Substitutions in a nanobody directed at a bacterial nuclease-like domain

The target was a bacterial Phage-Barnase-EndoU-ColicinE5/D-RelE like nuclease 2 domain-containing protein.

Target sequence: MERGEDDLHFQVQCPLGAMIRTTKAYWEIITRIKHPQIQGKEEAVKHTLRNPIFIRQSKSDPKIYLFYSRDKTHYLCVVARVLNGEGFIITAYITSKIVEGTLIWTKEQAKK

Starting nanobody, numbered sequentially like the target rather than by an antibody scheme: QVQLVESGGGSVQPGGSLRLSCVVSGYTVSSFDIGWFRQVPGKGLEWVSGIIGSIGATYYADSVKGRFTISQDNAKNTVYLQMNSLKPEDTAMYYCAAFYVGPYSTSHYTYWGKGTQVTVSS

Co-folded model of the target and the binder:
């Protein structure tokens, strides 16, 4: 078992008004162990949370939100748990498929 | 106490198939983000595949995409890795790992299994 508590690495406000954050130790786990393809994409992850093209809310756990942005011919998906205006990154990955959730926010509708 | 136990490894010829199991005890498997990793002696750990247990999203390293399938059976508290079209390059010790971030994110937990050997040779 490995347990970590650590200093803030970054936080960003998302279009739903929540502050989404991650810690230094957990970001290392995401980028070096869980999803090496996200290494070097920290700014893209922040952008996806700050300025997604759309957001979906998980049907199986309504505290979980999926933030999408375009990544070339694919999507970058950032998954966060949000509770009481605070959020945490669970994971991030690149995908060609949108597999879960109910659409709750789009950039096009927010322009109006 | 959370424990992960891998099984299903063995020796196969190129083109063969194996199914790995990662049995989780001590906590509900759907609460974790589960990954499969592999290691050849003398080399670093390579990520293979992952599943987000709470929502069922799956993802794969490019080297195994189309050949490997990760899945989750909540009734058995188990994650599987179905490995088809195996190549000698897939020879490695395979580990499952479970990742959990607490409700308020100041803590996180990582659990590892002991591994199961996969050997692909003619």
């Amino acid at each position: 078992m490995e347990r970590g508590e650590d200093d803030l690495h970054f936080q960003v406000q998302c279009p739903l008004g929540a502050m989404i954050r991650t810690t230094k130790a957990y970001w290392e786990i995401i980028t070096r162990i869980k999803h090496p393809q996200i290494q070097g994409k920290e700014e893209a992850v922040k952008h996806t949370l700050r300025n997604p093209i759309f957001i979906r809310q998980s049907k199986s756990d309504p505290k979980i939100y999926l933030f999408y942005s375009r990544d070339k011919t694919h999507y970058l998906c950032v998954v966060a748990r949000v509770l009481n205006g605070e959020g945490f990154i669970i994971t991030a990955y690149i995908t060609s498929k949108i597999v879960e959730g109910t659409l709750i926010w789009t950039k096009e509708q927010a322009k109006k | 106490q959370v424990q992960l136990v891998e099984s299903g490894g063995g020796s196969v010829q190129p083109g063969g198939s194996l199914r790995l199991s990662c049995v989780v005890s001590g906590y509900t498997v759907s609460s974790f983000d589960i990954g499969w990793f592999r290691q050849v002696p003398g080399k670093g750990l390579e990520w293979v595949s992952g599943i987000i247990g709470s929502i069922g999203a799956t993802y794969y390293a490019d080297s195994v995409k189309g050949r490997f399938t990760i899945s989750q059976d909540n009734a058995k508290n188990t994650v599987y890795l179905q490995m088809n079209s195996l190549k000698p390059e897939d020879t490695a010790m395979y580990y499952c790992a479970a990742f959990y971030v607490g409700p308020y994110s100041t803590s996180h937990y990582t659990y590892w299994g002991k591994g199961t050997q996969v050997t692909v040779s003619s």

All structures and outcomes described here were computed, and no affinity was measured.

The first design carried I52V in CDR2, where the isoleucine lay against target Val79, Thr91 and Tyr93. Predicted affinity was essentially unchanged, and the starting nanobody remained the reference, the best design so far. Valine only grazed Thr91, while binder Gly102 and His108 gained hydrogen bonds to target Arg81 and Gly4. These may have offset the lost packing, or that packing may have mattered little.

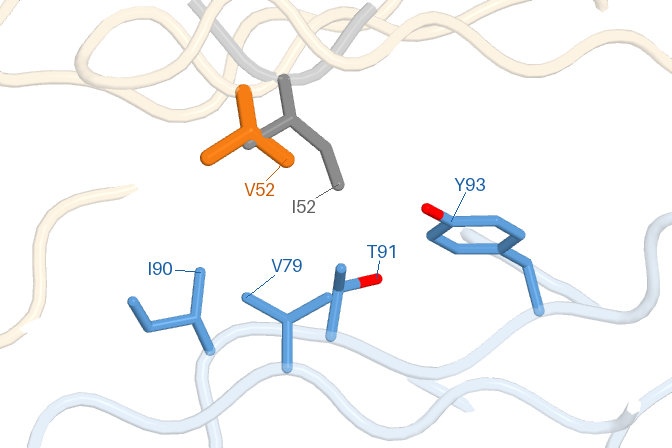
I52V beside target Val79, Thr91 and Tyr93, with the old side chain in gray, the new one in orange and target residues in blue. Throughout, dashed lines are the polar contacts of just the one model drawn; a bond that most other predictions lack is treated as absent in the text.

Y104D replaced a CDR3 tyrosine that rested on target Leu83 and hydrogen-bonded through its backbone to Arg21. The substitution was predicted to be harmful and was dropped. The variant could not be placed reliably on the target. A short, charged aspartate is a poor partner for leucine, so loss of nonpolar cover is a plausible cause.

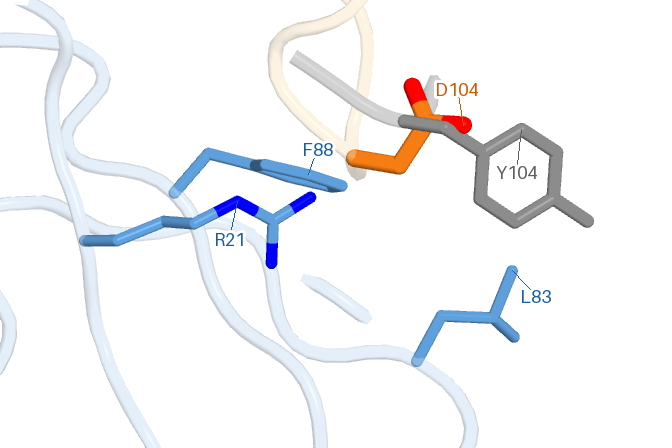
Y104D overlaid on the reference pose, with target Arg21, Leu83 and Phe88.

S107D altered a CDR3 serine that only brushed target Arg3 and Gly4. It was predicted to be harmless but brought no gain, and the reference stood. Aspartate formed a salt bridge with Arg3. Near a chain terminus, such a pair may earn little more than it costs to strip water from both charges.

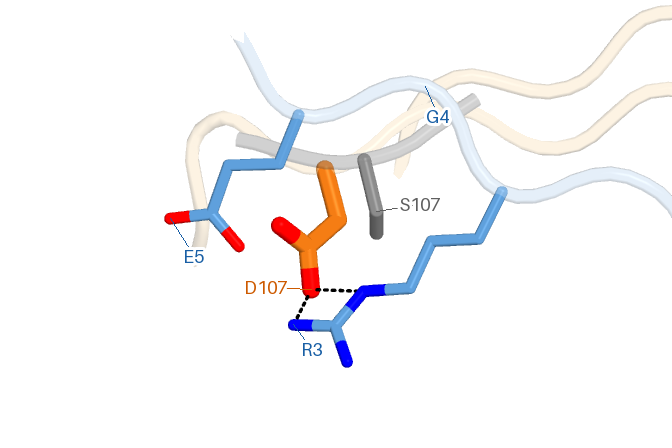
S107D with target Arg3, Gly4 and Glu5.

The next design combined D33F+Y59D+G102D+T106I. Binder Asp33 had formed a salt bridge with target Lys34, and Tyr59 had leaned on His35. Gly102 had lain lightly against target Arg81 and Phe88, and Thr106 against Glu5 and Asp6. The design was predicted to bind worse and was set aside. No dependable binding geometry emerged. Removing the charge partner of Lys34 is one suspect, although no substitution was isolated.

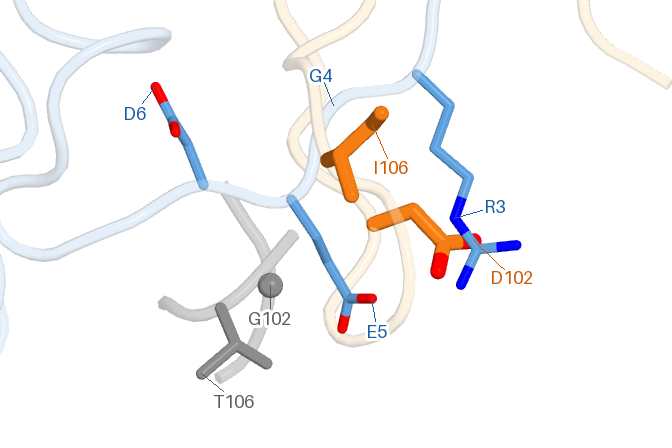
T106I and G102D overlaid on the reference pose, near target Arg3, Gly4, Glu5 and Asp6.

In S54I, the CDR2 serine being replaced had made a backbone hydrogen bond to target Ser60. Predicted affinity rose, and this design became the reference. Isoleucine kept that bond and added packing against target Ile64, while binder His108 gained a hydrogen bond to the Gly4 backbone. The likely benefit was a new hydrophobic contact at no cost to the main-chain interaction.

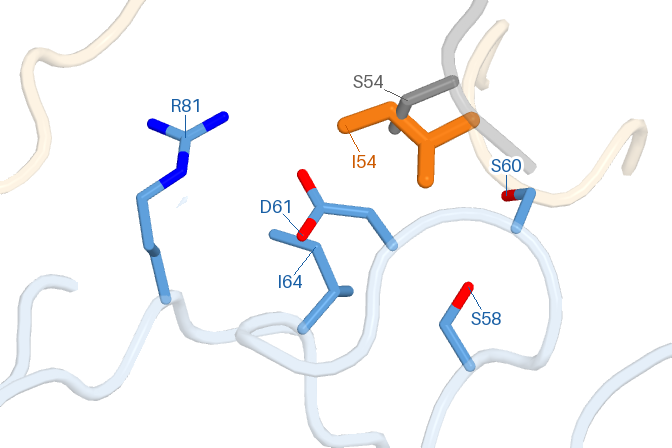
S54I with target Ser58, Ser60 and Ile64.

S107T returned to the serine at the fringe of target Arg3. It was predicted to be tolerated, without advantage, and was not retained. Threonine settled against Arg3, but binder His108 lost its recently acquired bond to Gly4. As with aspartate, closer contact with this arginine appeared to be worth little.

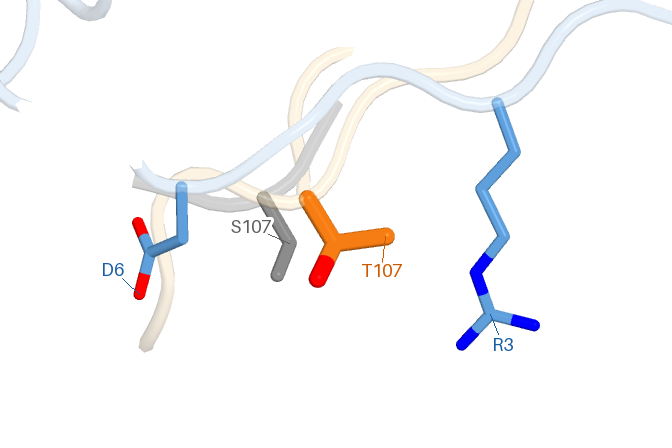
S107T with target Arg3 and Asp6.

D33E lengthened the CDR1 aspartate that lay against target Lys34 and paired with its charge. The substitution was predicted to be advantageous and joined S54I in the reference. Glutamate preserved the salt bridge, added hydrogen bonds to target His35 and Thr91, and also packed against Thr91. The extra methylene probably let one carboxylate reach several polar partners.

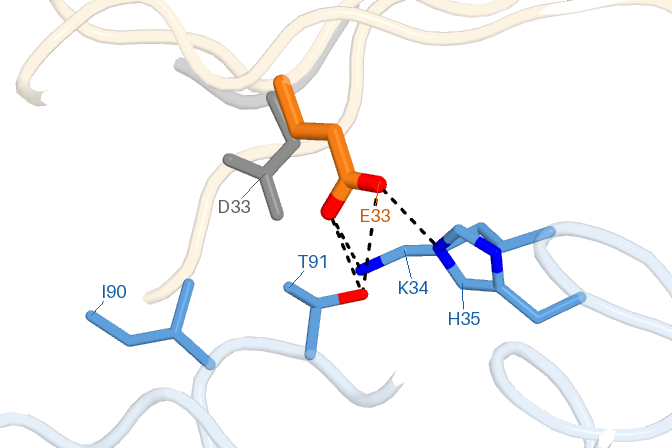
D33E with target Lys34, His35 and Thr91.

E33L+G56V+P103Q changed that glutamate, with its bonds to target Lys34, His35 and Thr91, along with a glycine just touching Val99 and a proline just touching Arg81. Predicted affinity fell sharply, and the reference was kept. The model gave no trustworthy complex. Leucine can supply neither a salt bridge nor side-chain hydrogen bonds, which could explain the loss, but valine might also have strained a turn that needed glycine.

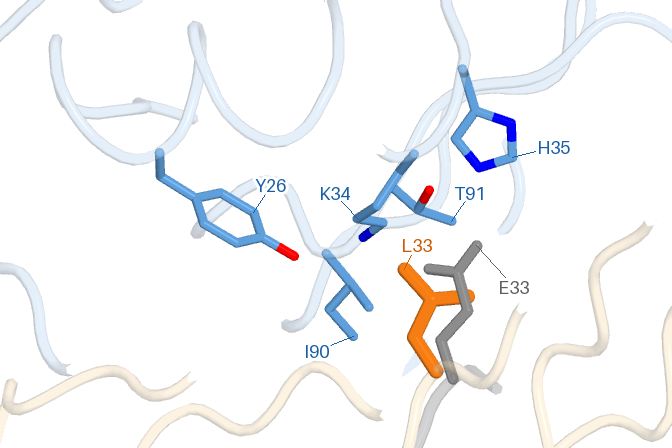
E33L overlaid on the reference pose, with target Lys34, His35 and Thr91.

Another design carried I52A+I54P+G56N+T110S. Binder Ile52 had contacted target Thr91 and Tyr93, Ile54 had engaged Ser60 and Ile64, Gly56 had skimmed Val99, and Thr110 had shared a main-chain hydrogen bond with Glu2. The result was a large predicted loss, and none was kept. The binding mode was uncertain. Trimming two hydrophobic side chains while constraining the backbone with proline may have disrupted CDR2, though the individual effects are unknown.

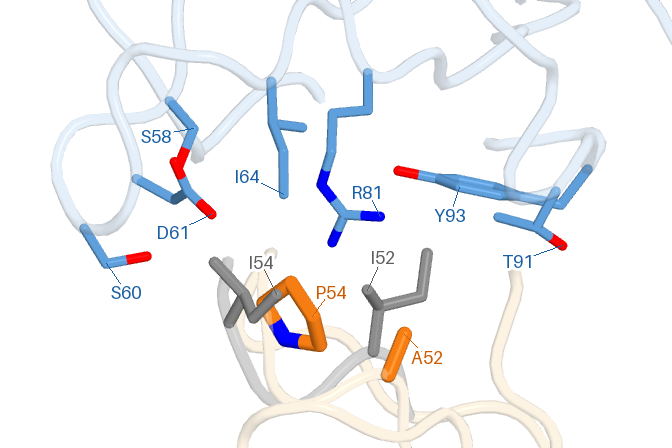
I54P and I52A with target Ser60, Ile64, Thr91 and Tyr93.

Y109F removed the hydroxyl from a CDR3 tyrosine that packed against target Met1 and Arg3 and hydrogen-bonded to the latter. Predicted binding held level, so tyrosine stayed. Phenylalanine retained only the Met1 contact, and binder Ile55 lost touch with target Glu100. The interaction with Arg3 again seemed dispensable.

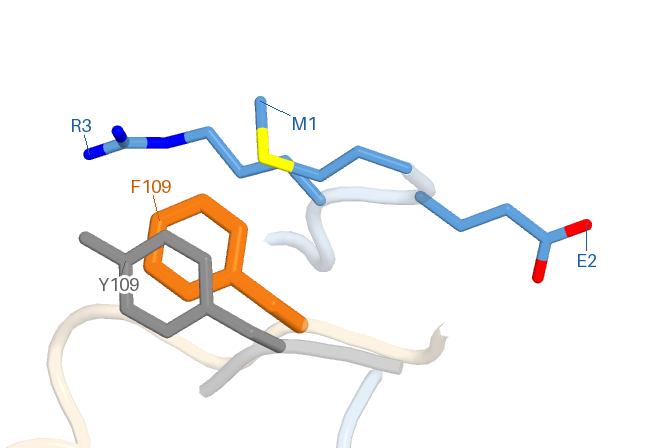
Y109F with target Met1, Glu2 and Arg3.

P103R was then tested at the CDR3 proline on the edge of target Arg81. It was predicted to be neutral, and the reference did not change. Arginine made equally slight contact, while binder His108 lost its main-chain bond and packing with target Gly4, and Tyr109 its packing with Arg3. Position 103 probably contributed little directly.

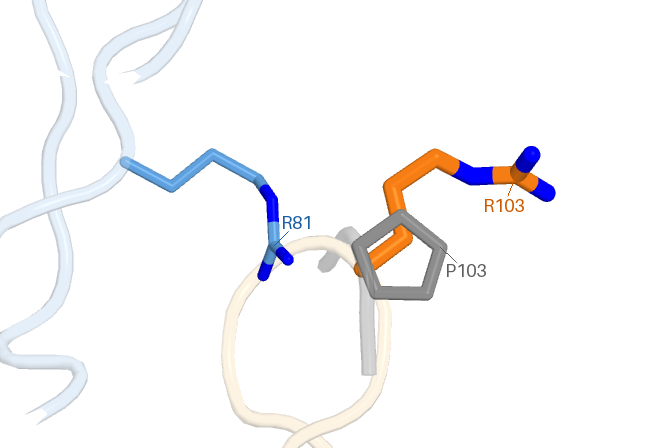
P103R beside target Arg81.

T110V exchanged a hydroxyl for a methyl group in the threonine whose backbone bonded to that of target Glu2. The design was predicted to bind about as well and was not adopted. Valine packed against target Ile29, but the main-chain bonds to Glu2 and, from binder His108, to Gly4 disappeared. A nonpolar contact may have compensated for looser pairing with the target's N-terminus.

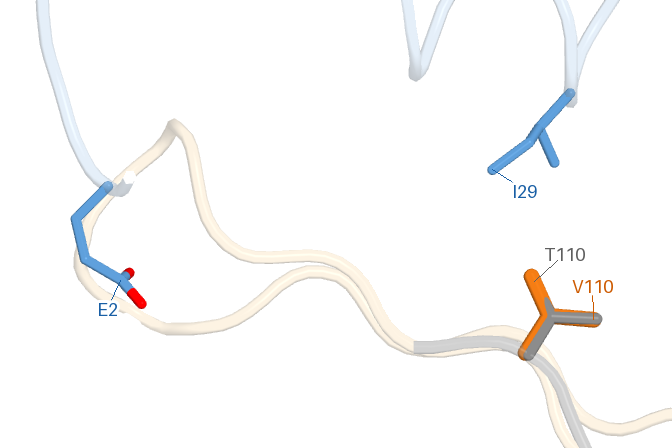
T110V with target Glu2 and Ile29.

Three substitutions came together in I34V+Y59D+H108F. Binder Ile34 had no persistent target contact, and Tyr59 had hydrogen-bonded to target His35 and packed against His35 and Tyr93. His108 had lain against target Gly4, Ala25, Tyr26 and Ile29, with a main-chain bond to Gly4. The combination was predicted to be helpful, and all three entered the reference. Phe108 kept the contacts with Ala25, Tyr26 and Ile29, whereas Asp59 only grazed Gln37 and Ile94, and Val34 still had no steady partner. Binder Val101 gained packing against target Ile90, and Glu33 shifted its packing from Thr91 to His35. Phenylalanine may suit the nonpolar helix face better than histidine, but the credit cannot be assigned. Y59D, earlier part of a predicted loss, was evidently acceptable in this setting.

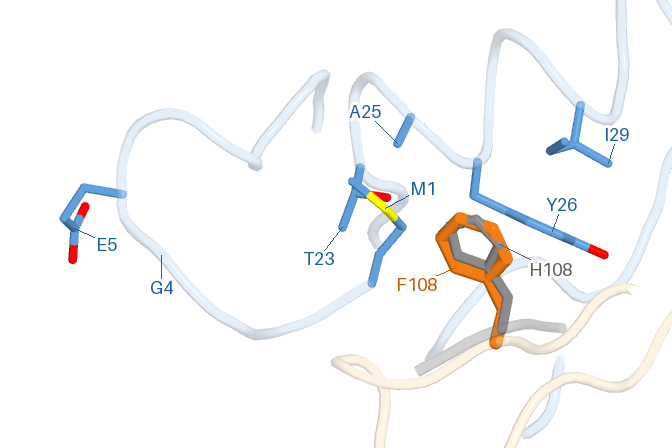
H108F with target Gly4, Ala25, Tyr26 and Ile29.

D59Q+P103R+S105N+S107G followed. Binder Asp59 had been marginally in contact with target Gln37 and Ile94, and Pro103 with Arg81. Ser105 had hydrogen-bonded to target Arg21 and rested on Phe88, while Ser107 had no stable partner. The outcome was a predicted gain, and the design became the reference. Asn105 hydrogen-bonded to target Arg81, including its backbone, bonded through its own backbone to Arg21, and packed against Arg81 and Phe88. Gln59 lay against Tyr93, while Arg103 and Gly107 stayed peripheral. An amide can both donate and accept hydrogen bonds, making Asn105 an attractive explanation, though it was not tested alone. P103R by itself had made no predicted difference.

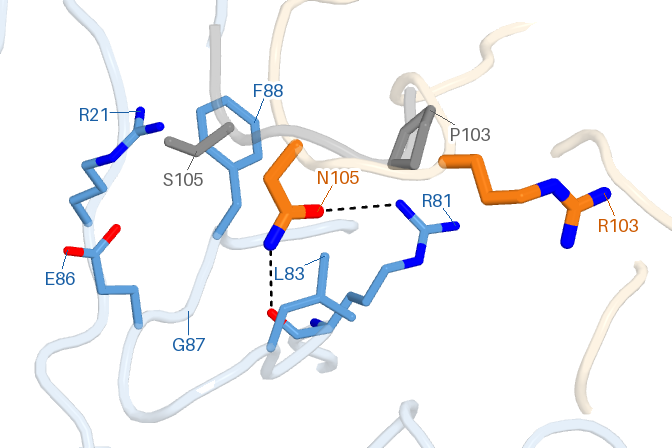
S105N and P103R with target Arg21, Arg81, Leu83 and Phe88.

E33S+G107W+F108I altered the glutamate bonded to target Lys34, His35 and Thr91, the glycine beside Arg3, and the phenylalanine covering Gly4, Ala25, Tyr26 and Ile29. The design was predicted to be severely damaging and was discarded. Its position on the target could not be established. Loss of the carboxylate, loss of the ring and crowding by tryptophan are all possible causes.

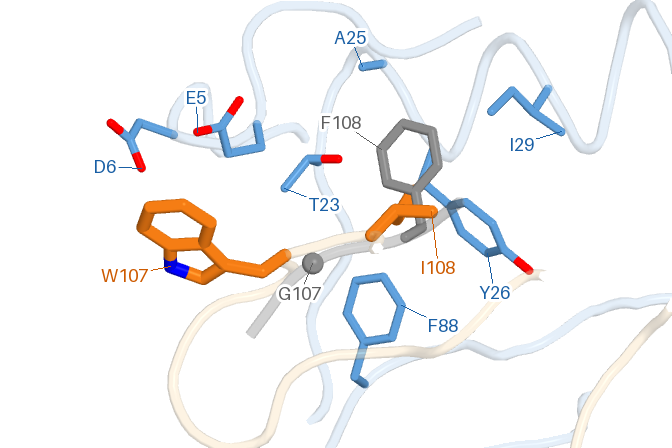
F108I and G107W overlaid on the reference pose, with target Ala25, Tyr26 and Ile29.

I55V shortened a CDR2 isoleucine that touched target Leu66, Tyr93 and Glu100. Predicted affinity fell, and isoleucine was retained. Valine still met Leu66 and picked up Val79, but no longer packed against Tyr93 or Glu100. This site probably needed the longer side chain to span it.

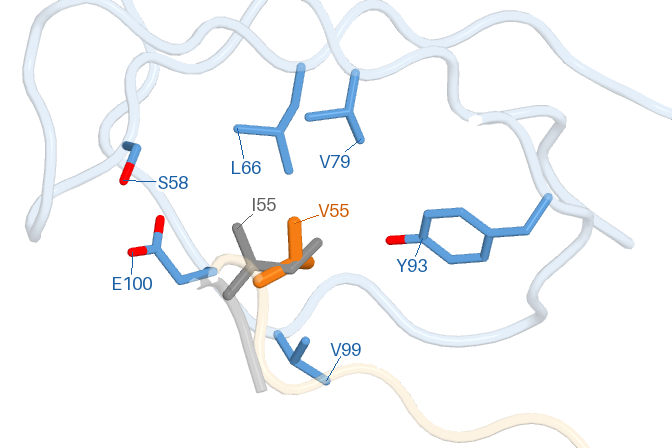
I55V with target Leu66, Val79, Tyr93 and Glu100.

I55V+F99L+G102S changed the same isoleucine and two CDR3 residues. Binder Phe99 had packed against target Ile29, Ile33 and Lys34, and Gly102 had made a backbone hydrogen bond to Arg81. The design was predicted to bind far worse, leaving the reference in place. No credible arrangement of the complex was found. The loss exceeded that of I55V alone, suggesting a further cost from the smaller side chain at 99, the added one at 102, or both.

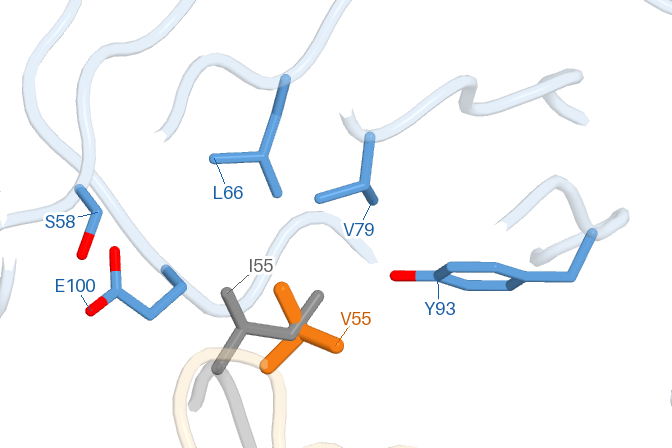
I55V with target Leu66, Val79, Tyr93 and Glu100.

The best design overall was the reference established by D59Q+P103R+S105N+S107G. Relative to the start it carried D33E+I34V+S54I+Y59Q+P103R+S105N+S107G+H108F. It was predicted to bind far better, and its interface was modelled with confidence.

Its sequence: QVQLVESGGGSVQPGGSLRLSCVVSGYTVSSFEVGWFRQVPGKGLEWVSGIIGIIGATQYADSVKGRFTISQDNAKNTVYLQMNSLKPEDTAMYYCAAFYVGRYNTGFYTYWGKGTQVTVSS

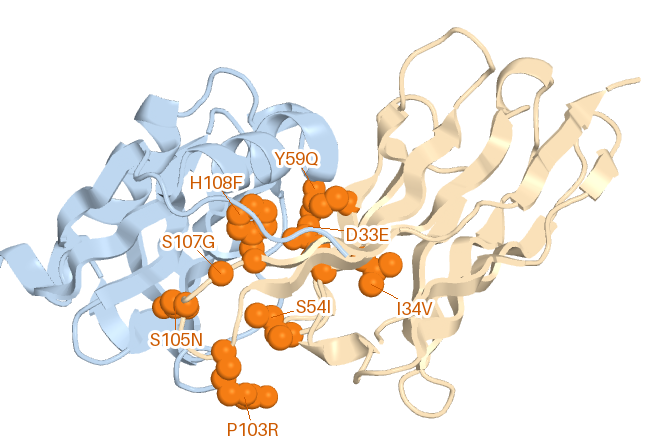
The whole final complex, with the target in pale blue, the binder in pale orange and side chains that differ from the start as orange spheres.

The predictions favored a binder that combined a well-placed acid with several hydrophobic contacts. Single substitutions gave the clearest support to glutamate at binder position 33, reaching target Lys34, His35 and Thr91; isoleucine at 54 against Ile64; isoleucine at 55 against Leu66 and Tyr93; and tyrosine rather than aspartate at 104 over Leu83. With less direct evidence, they favored phenylalanines at 99 and 108 on the target helix bearing Tyr26 and Ile29, and asparagine at 105 beside Arg21 and Arg81. Binder Val101 and Gly102 supplied backbone bonds to Arg81, and the unvaried framework residues Phe37 and Trp47 engaged the target from Ile33 to Pro36.

Single substitutions at binder positions 103, 107, 109 and 110, and valine at 52, made little predicted difference, so extra contact with target Arg3 offered little return. The predictions argued against shortening Ile55 or making position 104 acidic. Every design that removed the acid at 33, or replaced Gly56 or Gly102, was also predicted to bind worse, although each of those changes was made only in combination with others.